# Design review: a minibinder for a LysM domain-containing protein

The target is a LysM domain-containing protein from Pseudonocardiaceae.

Target sequence: RQAPPAPAQQSAPVQQQQQQRSAPVQQQAAPAPVVVALPSSNPAGDYEIKAGDSLSKIADELKVEGGWAKLHELNKDFIPNADLIMPGMKIATK

Starting binder: SSFPDVDVSVYKSERGEYEVILTIKVSGDPREFAREILEEIERIKSVLKKKGVRLNILFDKDPGNVEDVKKSLREIARMLERMFEEN

This is the structural model for those sequences.
């Protein structure tokens, strides 16, 4: 591994991480909007989300073992926040 | 409907958990749109949290006006506050 420039990148975070970034004190924690990242369709999706859906409702209707948490796990690369989905996107249900 | 840019529905899961699903019409960048309505969303979430109710948000790409959405969300928050006004 001749390119451990990772140290350069890593060293930057290391010395920054302790510097108190004071910034973390105010807004980034909570205001990190739950909607920062939009969901997208799962290419392996077998269910199309409709208006009025939620992962809980879909899991109940399709009898998914593990409920909404299972649906979220199956689609975690496409649904950053289980509380935010969009009509027309596809999700995997099994 | 009273809220042309926001649809409101209530769902009770098989586990007995209640959730409110807001379907919000979005125009422009959904991230920026969400930031503009964050205060209204947090108000509704706070009211629902007192009753153990989850809030779910569903963004619909149908063009919505952010000012209309904010008005609808404020009205929804007021209605929920009145319903849950117990002290």
């Amino acid at each position: 591994r001749q390119a451990p420039p990772a140290p350069a990148q890593q060293s930057a975070p290391v010395q920054q991480q302790q510097q108190q970034r004071s910034a973390p004190v105010q807004q980034q924690a909570a205001p990190a909007p739950v909607v920062v990242a939009l969901p997208s369709s799962n290419p392996a999706g077998d269910y199309e989300i409709k208006a009025g859906d939620s992962l809980s409702k879909i899991a109940d209707e399709l009898k998914v073992e593990g409920g909404w948490a299972k649906l979220h796990e199956l689609n975690k690369d496409f649904i950053p926040n289980a509380d935010l989905i969009m009509p027309g996107m596809k999700i995997a249900t099994k | 409907s009273s809220f042309p840019d926001v649809d409101v529905s209530v769902y009770k899961s098989e586990r007995g958990e209640y959730e409110v699903i807001l379907t919000i019409k979005v125009s422009g960048d959904p991230r920026e749109f969400a930031r503009e309505i964050l205060e209204e969303i947090e108000r509704i979430k706070s009211v629902l949290k007192k009753k153990g109710v989850r809030l779910n948000i569903l963004f619909d790409k149908d063009p919505g006006n952010v000012e209309d959405v904010k008005k609808s969300l404020r009205e929804i928050a007021r209605m929920l506050e009145r319903m849950f006004e117990e002290n």

All structures and effects on binding described here are computed predictions, not measurements.

Round 1. F59L changes a residue in the binder's third strand that rests against target L84 and shares a backbone hydrogen bond with target I85. With F59L, predicted binding improves greatly. Leucine keeps both contacts and reaches target M86, as binder P30 now does too. The smaller, flexible side chain may settle into this hydrophobic patch more easily than a ring. This variant becomes the reference.

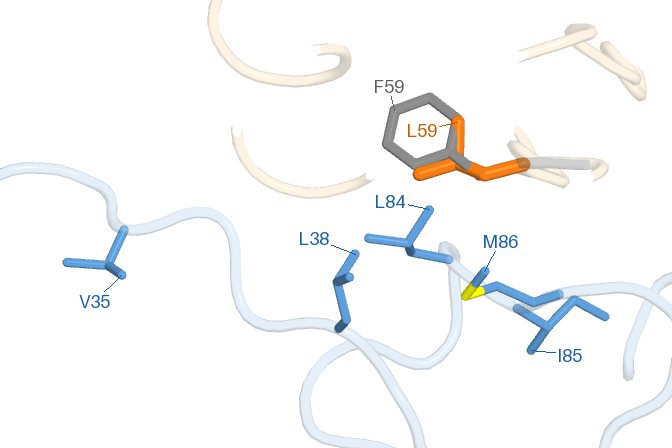
F59L near target L84, I85 and M86, with the old side chain gray, the new one orange and target residues blue. The close-ups each come from a single predicted structure, whose polar contacts are dashed; only those that persist from model to model count as bonds in the text.

Round 2. E19T replaces a second-strand glutamate that hydrogen bonds to target S54 and S56. The edit is worth a look, because it severely impairs predicted binding. Threonine only grazes S56, and binder L59 and K61 lose target M86. It is probably too short to bridge the serine hydroxyls as the carboxylate does. E19 stays.

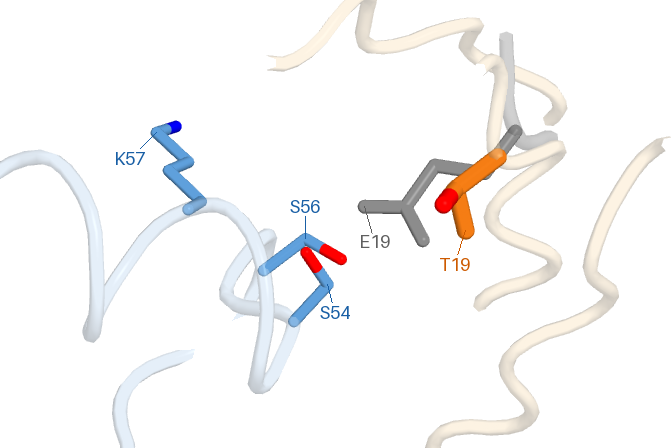
E19T beside target S54, S56 and K57.

Round 3. Y11R+I21Y alters the first and second strands. Y11 lies against target K57 and D60 and hydrogen bonds to the latter, while I21 covers target G52, D53 and S54. The predicted binding verdict is much worse. The complex cannot be placed reliably, so the new contacts are unknown. Charge repulsion near K57 or crowding by the new tyrosine could be responsible, and neither edit is kept.

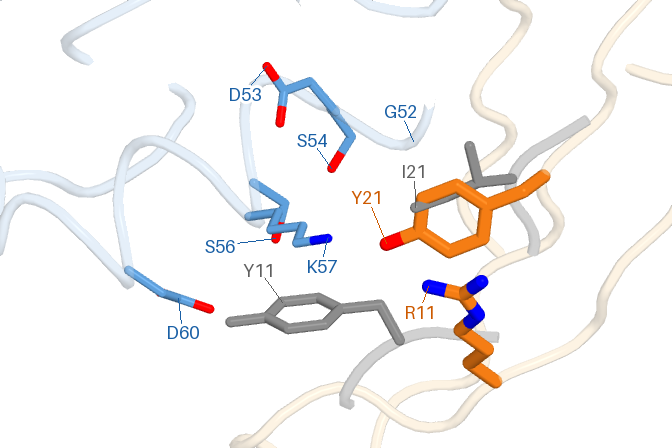
Y11R+I21Y with target G52, D53, S54, S56, K57 and D60.

Round 4. L58D puts an acid in the third strand, where leucine touches target A51, D53, I85 and P87. In predicted binding, the variant falls far short of the reference. No dependable binding geometry emerges. A carboxylate would plausibly be costly to bury among nonpolar side chains and beside the acidic D53. L58 stays.

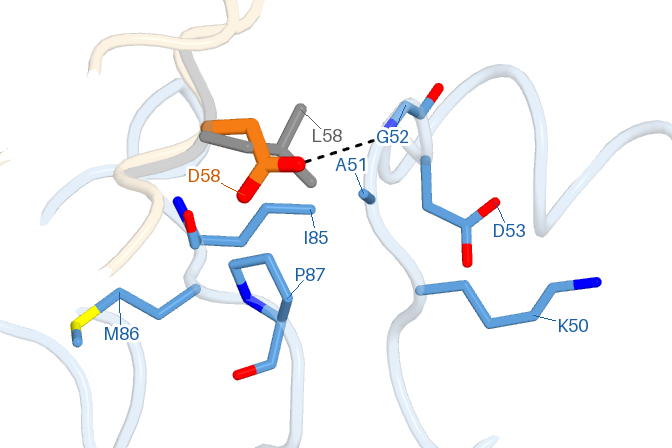
L58D among target A51, D53, I85 and P87.

Round 5. L58Q+D60L changes that same leucine and the nearby binder aspartate that leans on target P87. Predicted affinity turns out about the same. Q58 hydrogen bonds to the target backbone at K50, G52 and D53 and contacts A51, G52 and P87, while L60 still meets P87. Those bonds may repay the burial of a neutral amide, though the two edits could also offset each other. The reference is unchanged.

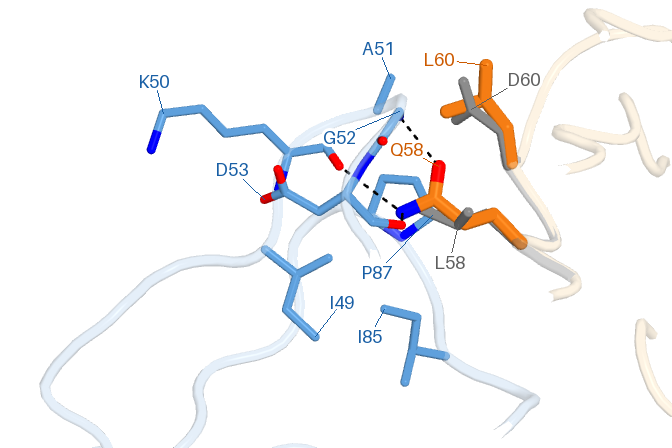
L58Q+D60L near target K50, A51, G52, D53 and P87.

Round 6. L59I swaps in an isomer of the leucine that touches target L84 and M86 and pairs with the I85 backbone. Relative to the reference, it is expected to bind far worse. Isoleucine keeps L84 and the backbone bond but misses M86, and binder P30 and K61 lose target L38 and M86, respectively. Branching next to the backbone seems to be a poor fit here. L59 stays.

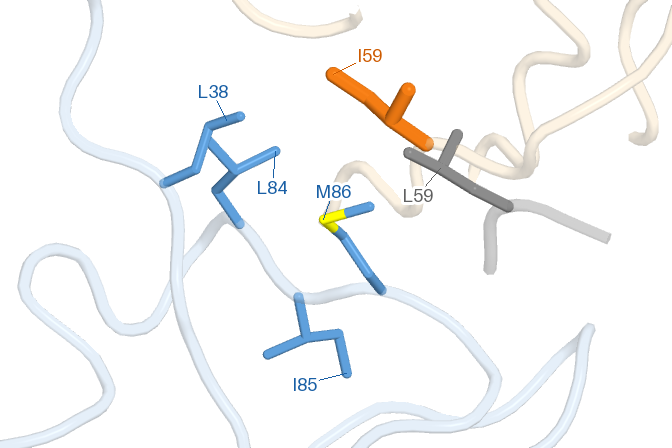
L59I beside target L38, L84, I85 and M86.

Round 7. L59F+V66P restores the ring at the binder position facing target L84 and M86, and puts proline in the second helix, where V66 has no lasting target contact. With this pair, modelled binding weakens sharply. F59 touches target L38 and L84 but loses M86 and the backbone bond to I85, and P66 stays off the target. The result agrees with round 1, but proline may also disturb the helix. Both edits are dropped.

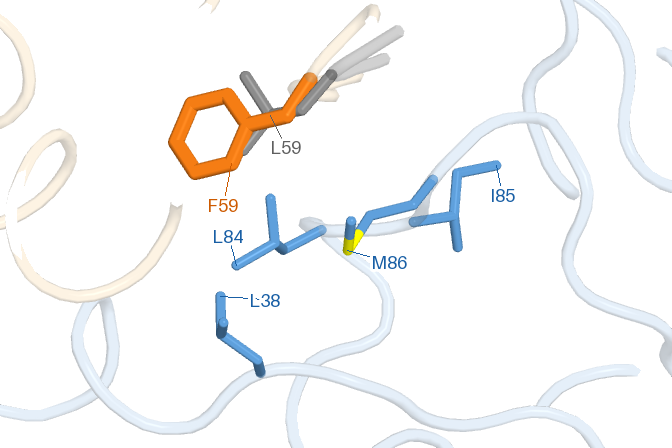
L59F beside target L38, L84, I85 and M86.

Round 8. L55I changes a third-strand residue that only brushes target D83. The edit does little to move predicted binding. Isoleucine brushes D83 in the same way, while binder Y11 loses its packing against target D60 and binder P30 loses target L38. A conservative swap this marginal to the interface probably has little to offer, and L55 stays.

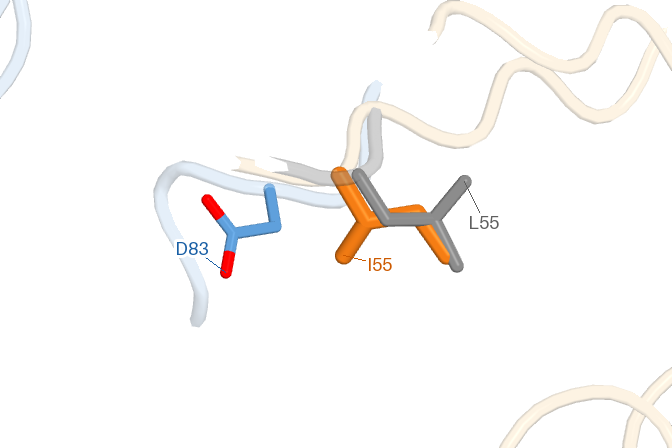
L55I near target D83.

Round 9. N56H enlarges a third-strand residue that sits against target S54. On predicted binding, the verdict is a large loss. Histidine keeps S54 and adds target D83, so the contacts alone do not explain the drop. The ring may be too bulky where the two chains meet. The edit is discarded.

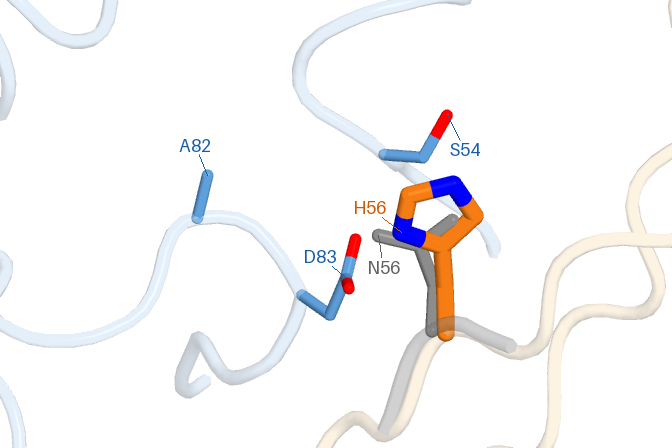
N56H near target S54, A82 and D83.

Round 10. L58K brings a positive charge to the binder position surrounded by target A51, D53, I85 and P87. The variant is predicted to underperform the reference by a wide margin. Its placement on the target is uncertain. Together with rounds 4 and 5, this suggests that the site can accept a neutral polar group but resists either charge, even one complementary to D53. L58 stays.

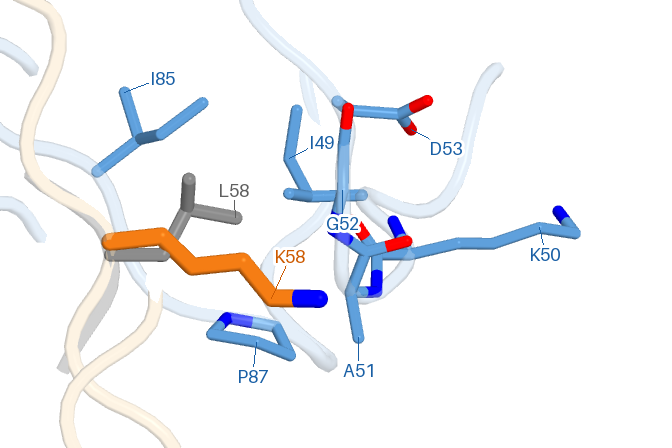
L58K, laid onto the earlier design's pose, near target A51, D53, I85 and P87.

Round 11. D60E lengthens the binder acid that rests on target P87. Computed affinity comes out lower. Glutamate only skims target A51 and P87, binder L58 loses target D53, and binder L59 and K61 lose target M86. Contacts gained elsewhere, including a salt bridge from binder K45 to target D83, evidently do not compensate. The longer acid may unsettle this end of the strand, so the aspartate stays.

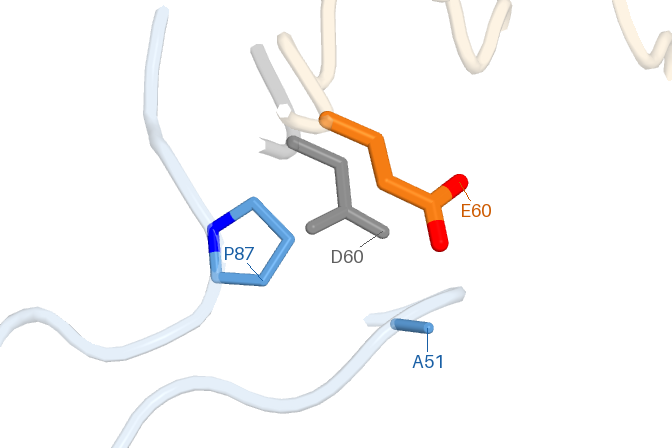
D60E near target A51 and P87.

Round 12. P30V+K45R edits the first helix, where P30 touches target L38 and M86 and K45 has no persistent partner. Relative to the reference, the pair is predicted to bind better. V30 keeps proline's partners and R45 forms a salt bridge with target D83, while binder R54 loses its bridge to D83 and binder L59 loses M86. Either valine's fit or arginine's reach could account for the gain. The pair enters the reference.

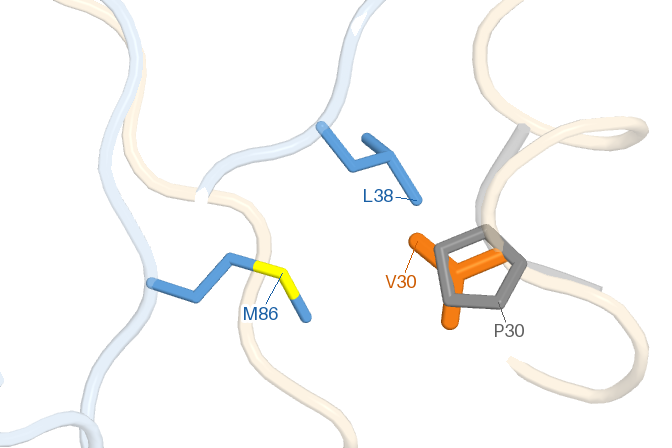
P30V against target L38 and M86.

Round 13. Y11V+L55V shrinks the binder tyrosine that touches target K57 and hydrogen bonds to target D60, along with the leucine at the edge of target D83. With these edits, predicted binding weakens greatly. V11 no longer holds any regular contact, whereas V55 still skims D83. Losing the ring and hydroxyl is the likelier cause, though the edits are not tested separately. Neither is kept.

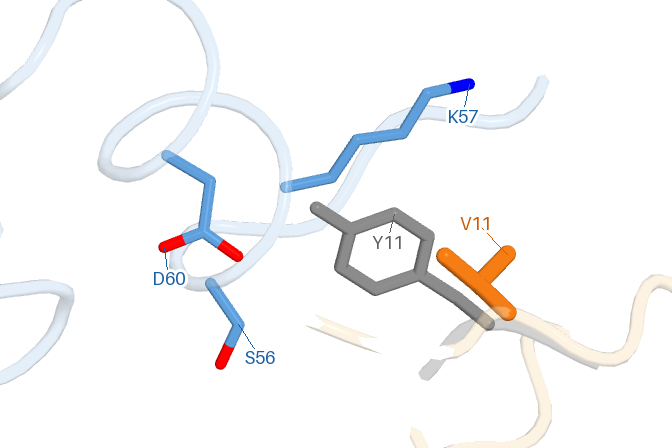
Y11V near target S56, K57 and D60.

Round 14. N56V makes the binder residue against target S54 small and nonpolar. The edit is worth a look, because it improves predicted binding. Valine keeps S54, binder Y11 gains target S56, and binder L58 gains target G52. The salt bridge to target D83 passes from binder R45 back to R54. Valine favors strand geometry and may steady this segment without histidine's bulk. N56V joins the reference.

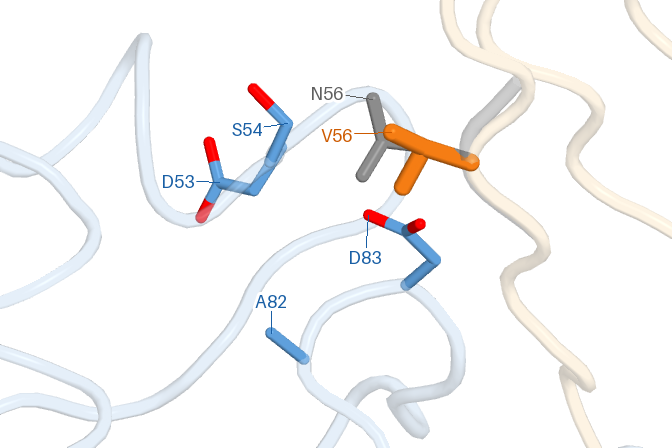
N56V near target D53, S54, A82 and D83.

Round 15. R54T+V56T replaces the third-strand arginine that lies against target W68 and pairs with target D83, plus the valine on target S54. The predicted binding verdict is steady. T54 leaves the interface, T56 keeps S54, and binder R45 takes over D83, although a few contacts with target S56 and G52 lapse. The substitute bridge and threonine's valine-like shape may cushion the change. The reference stands.

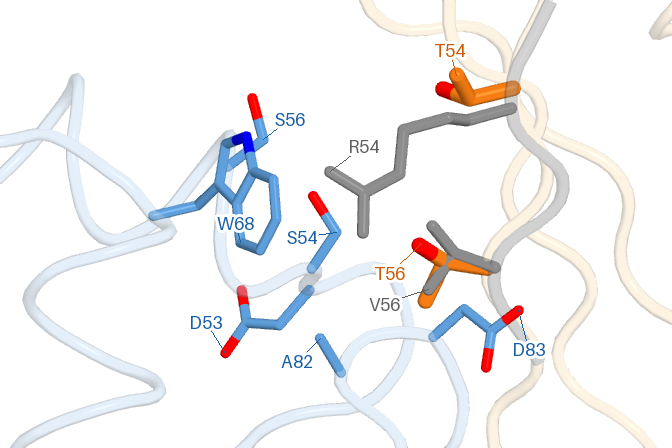
R54T+V56T near target S54, W68 and D83.

Round 16. E19S+L55Y shortens the binder glutamate bonded to target S54 and S56 and enlarges the leucine that grazes target D83. The variant's predicted binding trails the reference badly. The model finds no trustworthy arrangement for the complex. Serine probably lacks the needed reach, as threonine seems to in round 2, but the tyrosine may contribute too. Both edits are set aside.

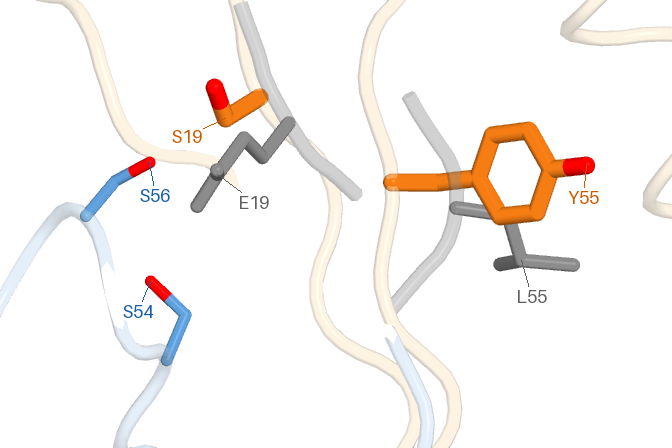
E19S+L55Y, laid onto the earlier design's pose, with target S54 and S56.

Round 17. R15L+R54V removes two binder arginines: R15, in a loop that skims target G66 and G67, and R54, which meets target W68 and D83. Expected affinity is essentially unchanged. L15 makes no sustained contact, and V54 only brushes target R21 and D83. As in round 15, the R54 salt bridge appears dispensable. Neither edit is carried forward.

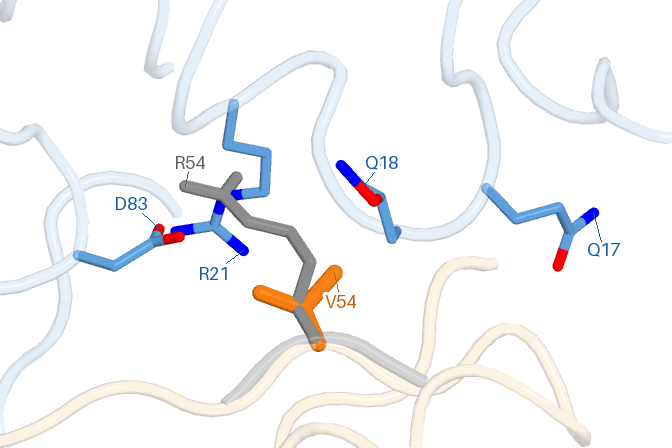
R54V near target Q17, Q18, R21 and D83, with the old binder laid onto the new pose.

Round 18. R31Y changes a first-helix residue that hydrogen bonds to the backbone of target V36. Relative to the reference, it is predicted to bind about the same. Tyrosine instead lies against target V36 and L38, so nonpolar contact may make up for the lost bond. R31 stays.

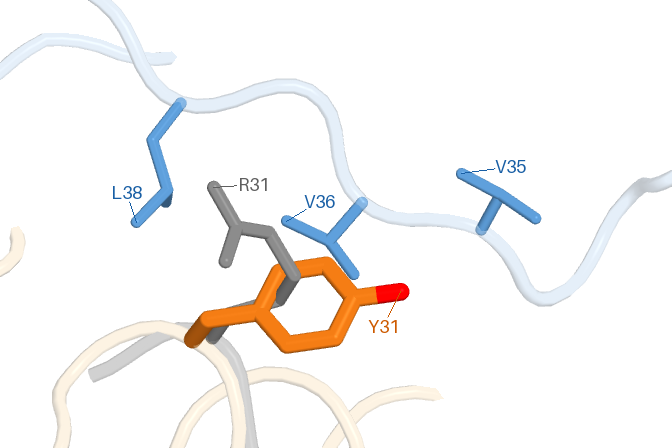
R31Y beside target V35, V36 and L38.

Round 19. E14R reverses the charge of a binder loop residue that forms a salt bridge with target K63 and sits against the like-charged target D60, sharing a backbone hydrogen bond with it. With E14R, predicted binding holds steady. Arginine keeps the D60 contacts and sheds both the bridge and the repulsion, which may cancel out. E14 stays.

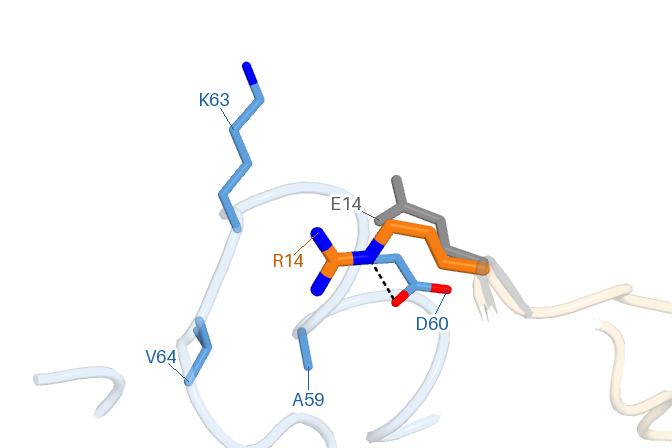
E14R near target D60 and K63.

The best design is the reference from round 14, carrying P30V+K45R+N56V+F59L. Its modelled interface is confident, and it is predicted to bind far better than the start.

Final binder: SSFPDVDVSVYKSERGEYEVILTIKVSGDVREFAREILEEIERIRSVLKKKGVRLVILLDKDPGNVEDVKKSLREIARMLERMFEEN

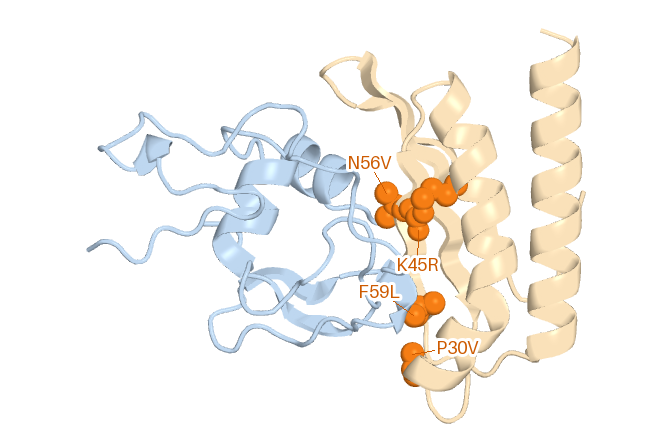
The final complex, with the target pale blue, the binder pale orange and side chains that differ from the start as orange spheres.

The predictions favor a binder whose third strand pairs with the target backbone, through I57 to target D83 and I85 and through L59 to target I85. Along that strand, they prefer leucine at 59 against target L84, over phenylalanine or isoleucine. Position 58 suits an uncharged side chain, with leucine fitting among target A51, I85 and P87 and glutamine tolerated alongside D60L. Position 56 does best with compact valine against target S54.

Beside the strand, the predictions favor keeping E19 for target S54 and S56. They also support Y11 at target K57 and D60 and I21 over target G52 to S54, although those two are only tested in paired edits. V30, on target L38 and M86, and R45 are favored as a pair. Binder positions 14, 15, 31 and 54 look permissive, and their polar contacts seem optional. The changes to avoid, by these predictions, are a charge at 58, histidine at 56, glutamate at 60 and short side chains at 19 or, probably, 11.